A helical surface rich in alanine is an awkward thing to hold. Its small side chains offer a binder little to grip, so a good contact has to come from close packing, along with whatever polar and charged groups lie nearby. That is the problem posed by this site on a MarR family transcriptional regulator from Novosphingobium, a member of a well-known family of bacterial DNA-binding proteins. The binder is a nanobody, a single antibody domain that reaches its target mainly through three loops, CDR1, CDR2 and CDR3.

The target, which may be one domain of the full protein: MGKAGRAAGRFEVVMDNPFLNFPGYLLRRAASARLAQLAQYLEPLGVGVSEASILVLIGHNPGISQAECGRMLSIQRPNLNPVIHRFINRGLLVTTKGVGRVQCLRLSEEGSALVAQIEAVFAAQEERIYAAVPEHLRDDLVPVLRALWCP

The starting nanobody, numbered here simply by position along the chain: QVQLQESGGGLVQAGGSLRLSCAASGNTDNILLMGWYRQAPGKEREFVASIGDGGSTVYADSVKGRFTISRDNAKNTVYLQMNSLKPEDTAVYYCAVLQIPSSPSGSTGLYWGQGTQVTVSS

Co-folded model of the target and the binder:
């Protein structure tokens, strides 16, 4: 829809975004914006979103194997291995060996302290997500998102 | 940028209580989290508690049920009510804020106060 300036003698055309009412487009844009926001919040902690998720998962599942961690987060082994080794080298993870080749992972004391900070960031972001949703829709948010994710 | 001033530390007997305060001043825009950390002699700094700008709280397991964090957004002040204090709570307590930038070119920052000593005698 265009506006006209009398001095110019012509209409200005406002650019249409035809996708603004498509749930699929809105879902992609909301996810991208929230991931960018989360990455920004994590900057001073020195971890990316994927790294933060890995540490939190290990904290909730002490003794998890590297293979289990990759499966739960859908992270391929070549992408996961360097991250785990970096965490071990930084003193954030402790490995234990059972019988055989399996390494089990748990957080060190320093890793637990970092995870507590990461969890505070996650909680604050969840608050902001809910604050952006009209109050009467908040109880429906998770059910709707789960239906769309539908494994 | 943002400046943090802790107060309320001191000496207290085991089982007692203290209330710490931390006032933020200077650039206080967009403070996402306010929180408390502590460092005992010979140990690494550890997380104690945090509170988000919407009121969500996270506590370290070692303090759950004994410590309560709260925040007055109008005063840009965070409080830590410490009850049932134990000798192992003895540490320097640091206020921290996580501040997000108001412009896309800025960086998120983690800022610290100078610390306030808490000593719990048995």

The target's alanines at this site include Ala116, Ala120 and Ala124. At one end lie Glu127 and Arg128, a negative and a positive charge side by side; elsewhere are Gln40, Tyr41, Glu43 and Pro44. In the starting design, the binder's CDR1 leucines and Val58 covered the alanines, CDR2 faced the charged pair, and CDR3 lay over Gln40, Tyr41 and Pro44. Everything below, structures and outcomes alike, was computed by models, and no experiment has checked any of it.

The first mutant put isoleucine in place of Leu110, in the binder's CDR3. Where this change was made, predicted affinity was about the same, and the starting design stayed the running best. Leu110 had only grazed the target's Pro44, while Ile110 packed against it more fully. The two side chains are equally greasy and equal in size, which may be why the swap mattered so little.

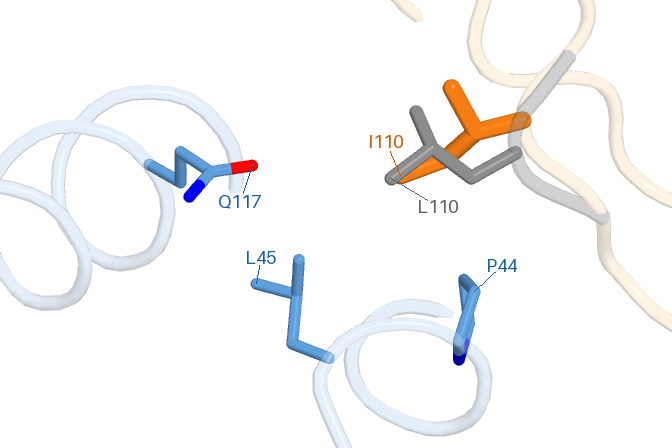
With isoleucine (orange) in place of Leu110 (gray) in the binder, the close-up shows the target's Pro44, Leu45 and Gln117 in blue. Dashes in these pictures mark polar contacts in a single prediction; the text counts only contacts that most of the models share.

The next mutant modified the binder through glutamate in place of Asp53, in CDR2, and its modelled affinity for the target held roughly steady. The running best did not change. Asp53 formed a salt bridge with the target's Arg128 while sitting near the like charge of Glu127. Glu53 kept the salt bridge, and its backbone gained a hydrogen bond to Glu127. The shared negative charge probably explains the similar result.

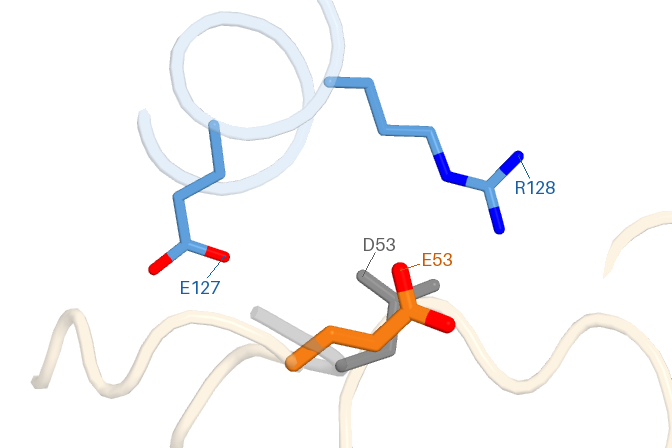
Glutamate in place of Asp53 in the binder, shown with the target's Glu127 and Arg128.

Then came methionine in place of Val58, also in CDR2. The computed verdict was much reduced binding, so valine stayed. Val58 had packed on the target's Ala120. For the methionine version the model settled on no reliable placement against the target, so there were no new contacts to compare. Methionine is just as greasy but longer, and one possible reading is that there was no room for the extra length.

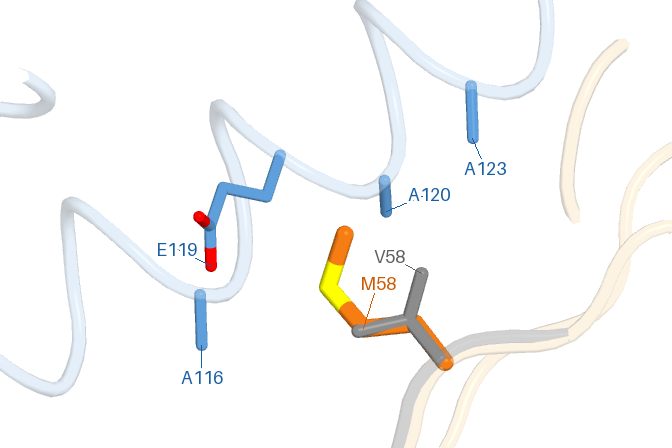
Methionine in place of Val58, laid onto the earlier design's pose, with the target's Ala116, Glu119, Ala120 and Ala123.

Position 110 came up again, this time with glycine in place of Leu110. The predicted effect on binding was strongly unfavorable, and the change was dropped. Leucine's contact with the target's Pro44 had been slight, yet without it the model could not place the binder with confidence. Glycine has no side chain to pack and also loosens the backbone, so either effect could be at work. Since isoleucine was tolerated here, a greasy side chain seems to be useful.

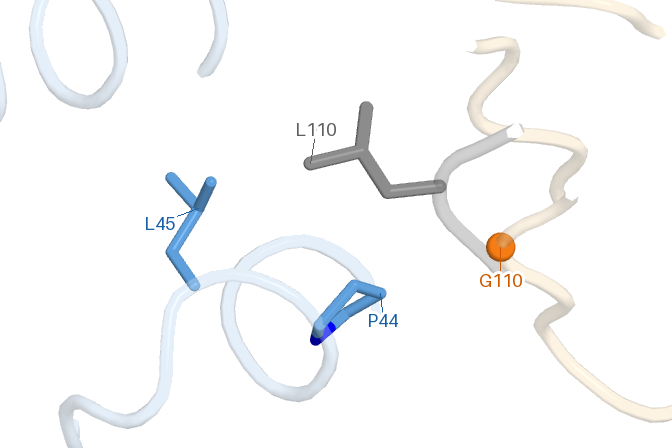
Glycine in place of Leu110 in the binder, near the target's Pro44 and Leu45.

In CDR2, the following mutant carried threonine in place of Gly55. With it, binding was predicted to weaken, and the running best was still the starting design. The backbone of Gly55 had made a hydrogen bond to the target's Glu127, and no dependable pose emerged for the threonine version. Any side chain here takes up space that glycine leaves empty, which may have disturbed that close approach.

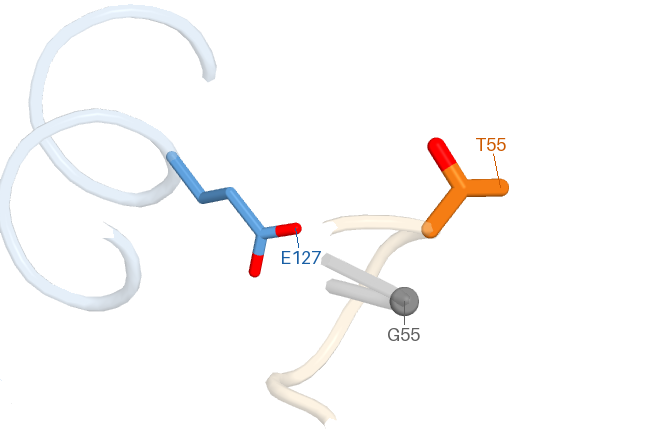
Threonine in place of Gly55 in the binder, beside the target's Glu127.

Proline in place of Leu32, in CDR1, was next. If this change is made, binding to the target is likely to be far poorer, according to the model, and leucine was kept. Leu32 had packed on the target's Tyr41, Ala124 and the carbon-rich part of Arg128. The proline mutant gave no trustworthy pose. Proline is smaller and stiffens the backbone, so it probably could neither fill the same space nor let the loop keep its shape.

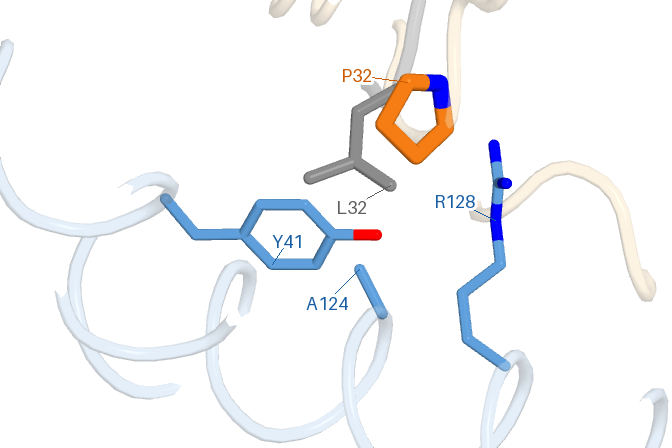
Proline in place of Leu32 in the binder, with the target's Tyr41, Ala124 and Arg128.

Gly55 was revisited with valine in its place. Where valine went in, predicted affinity slipped, and glycine remained. Again the hydrogen bond from the binder's backbone to the target's Glu127 was the contact at stake, and again the model found no convincing arrangement. Threonine is polar and valine is not, yet both fared worse, so the likelier problem is the bulk of a side chain rather than its polarity.

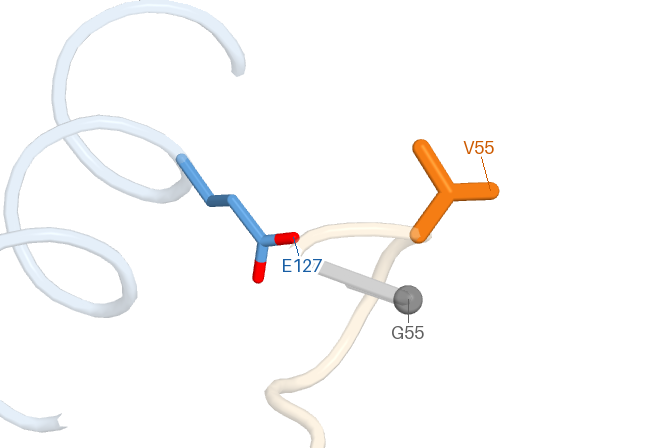
Valine in place of Gly55 in the binder, beside the target's Glu127.

The next mutant altered CDR3 through serine in place of Thr108, and its modelled affinity for the target rose. It became the new running best. The side chain of Thr108 had made a hydrogen bond to the backbone of the target's Gln40 and packed on Tyr41 and Pro44. Ser108 kept the hydrogen bond and the contact with Pro44 but gave up the one with Tyr41. Serine is threonine without a methyl group, so the hydroxyl appears to be the part worth keeping.

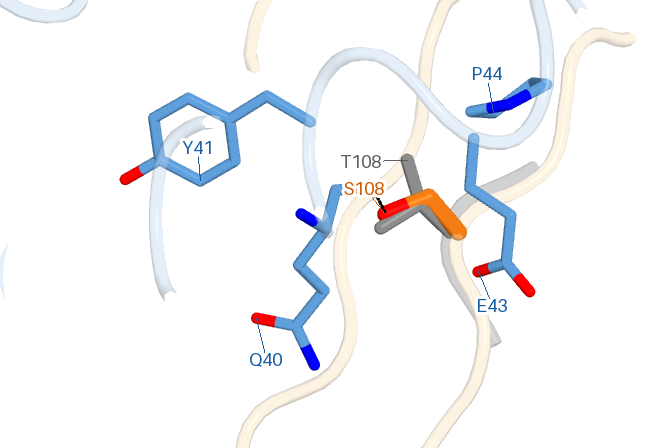
Serine in place of Thr108 in the binder, with the target's Gln40, Tyr41, Glu43 and Pro44.

With Ser108 in place, isoleucine was tried in place of Leu32. The predicted verdict was reduced binding, and leucine stayed. Isoleucine has the same size and greasiness as leucine but branches closer to the backbone. No confident placement came out of the modelling, so the loss can't be traced to a particular contact with Tyr41, Ala124 or Arg128. Shape, rather than greasiness alone, seems to matter here.

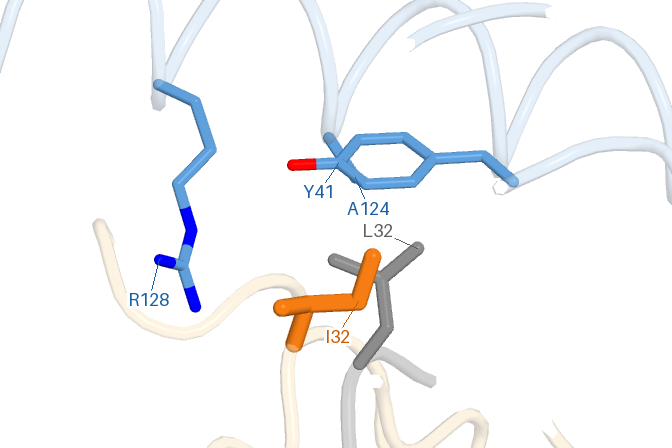
Isoleucine in place of Leu32 in the binder, with the target's Tyr41, Ala124 and Arg128.

Leucine in place of Ser50, in CDR2, followed. Its computed effect on binding was favorable, and it joined Ser108 in the running best. Ser50 had scarcely met the target's Ala120, whereas Leu50 packed on both Ala120 and Gln117. Elsewhere, the binder's Leu33 lost its packing on Val121 and Ser56 lost its packing on Glu127. The new greasy contact probably outweighed those losses.

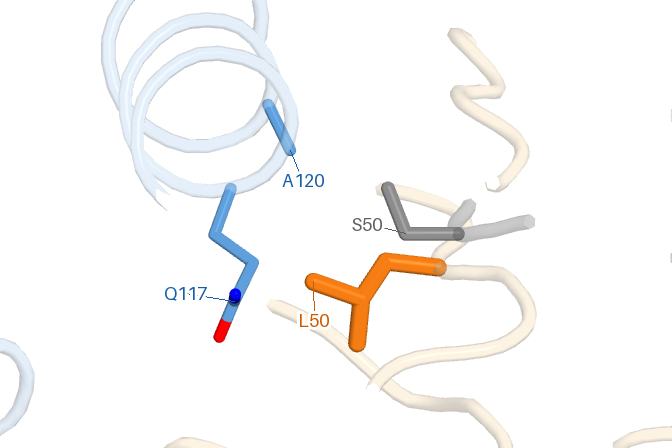
Leucine in place of Ser50 in the binder, with the target's Gln117 and Ala120.

On that background, glutamine was placed where Pro101 had been, in CDR3. With this change, binding was predicted to weaken, so proline was retained. Pro101 packed on the target's Gln40; Gln101 instead made a hydrogen bond to Gln40 through its backbone. The binder's Asn30 also gained a hydrogen bond to Arg128, but the backbones of Pro104 and Gly106 both lost theirs to Gln40. Glutamine is more flexible than proline, which may have let the loop shift.

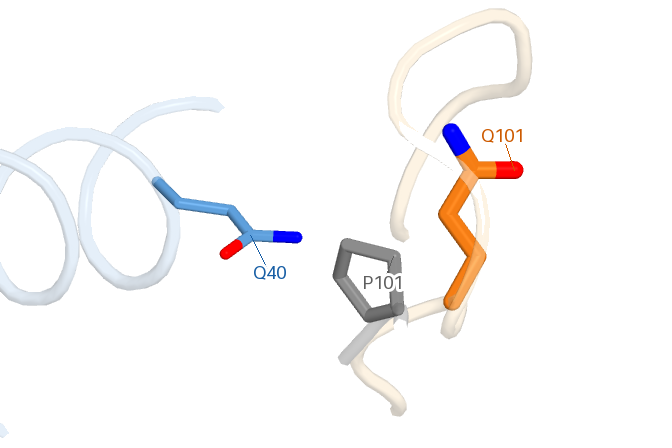
Glutamine in place of Pro101 in the binder, next to the target's Gln40.

Lysine in place of Ser107 brought a positive charge to CDR3, near the target's Glu43. If this change is made, binding is likely to be comparable, the model suggests, and the running best stood. Both Ser107 and Lys107 only skimmed Glu43. Opposite charges attract, but no salt bridge formed, which fits the lack of any clear gain.

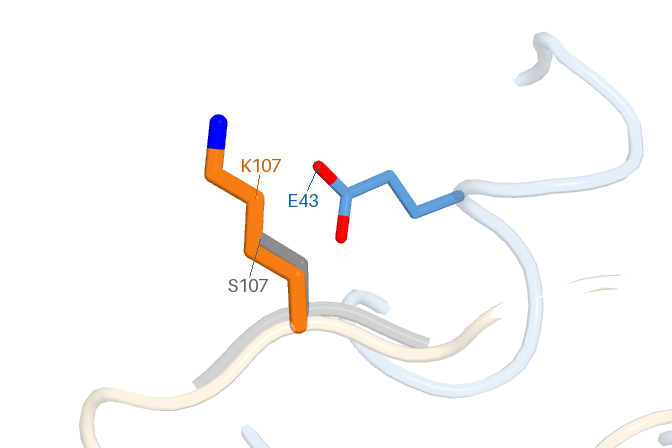
Lysine in place of Ser107 in the binder, near the target's Glu43.

The same position then took tyrosine in place of Ser107. Where tyrosine was introduced, predicted affinity dropped, and serine stayed. Tyr107 held no steady contact with the target. The binder's Tyr37 gained a hydrogen bond to the backbone of Ala113, but Leu32 lost Arg128, Phe47 lost Gln117, and the backbone of Pro104 lost its hydrogen bond to Gln40. The bulky ring may have displaced the binder without earning a contact of its own.

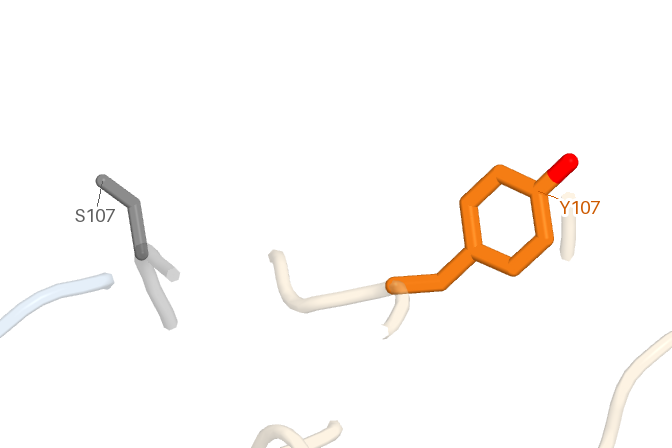
Tyrosine in place of Ser107, with the old binder laid onto the new pose and no target residue close enough to be drawn.

Next, the binder was modified through valine in place of Ile100, in CDR3, and its modelled affinity rose by a large margin. Valine was carried forward with Leu50 and Ser108. Both Ile100 and Val100 packed on the target's Tyr41, and the binder's Leu33 regained its contact with Val121. Valine is one carbon smaller and may simply fit better, but these contacts don't account for so large a gain.

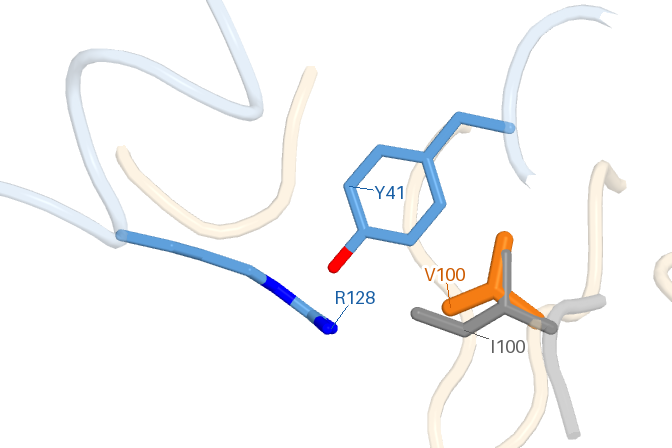
Valine in place of Ile100 in the binder, with the target's Tyr41 and Arg128.

Phenylalanine in place of Gly54, in CDR2, was set against that design. The computed verdict was essentially unchanged binding, and glycine was kept. The backbone of Gly54 had made a hydrogen bond to the target's Glu127. Phe54 lost that bond but packed on Glu127, Arg128 and Ala131. The new packing probably made up for the lost hydrogen bond.

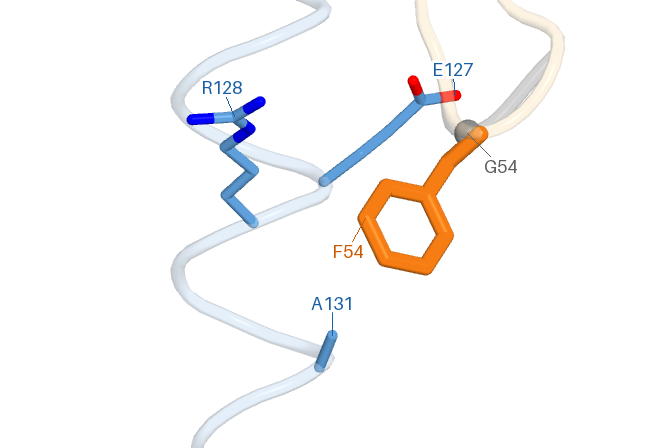
Phenylalanine in place of Gly54 in the binder, with the target's Glu127, Arg128 and Ala131.

The overall best design therefore carries Leu50, Val100 and Ser108, and it is predicted to bind far better than the starting nanobody: QVQLQESGGGLVQAGGSLRLSCAASGNTDNILLMGWYRQAPGKEREFVALIGDGGSTVYADSVKGRFTISRDNAKNTVYLQMNSLKPEDTAVYYCAVLQVPSSPSGSSGLYWGQGTQVTVSS

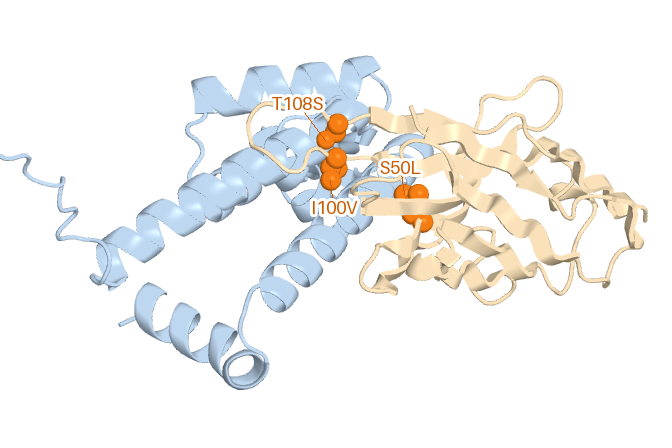
The whole final complex, with the target in pale blue, the binder in pale orange, and Leu50, Val100 and Ser108 as orange spheres.

What does this target want from a binder? Over the alanines, the predictions favor greasy side chains of the right shape: leucine at 32, where isoleucine and proline both did worse, leucine at 50 rather than serine, and valine at 58 rather than the longer methionine. Facing Glu127 and Arg128, they favor an acid at 53, either aspartate or glutamate, to pair with the arginine. They also favor glycine at 55, where both larger residues tried did worse, while 54 tolerated even phenylalanine.

In CDR3, the predictions favor a small hydroxyl at 108 to reach the backbone of Gln40, valine at 100 against Tyr41, and proline at 101. Position 110 does well with leucine or isoleucine but not glycine. At 107, serine and lysine came out alike and tyrosine worse, so bulk there is best avoided. The least certain lesson is the most striking one: the gain from Val100 was large, and its contacts barely hint at why.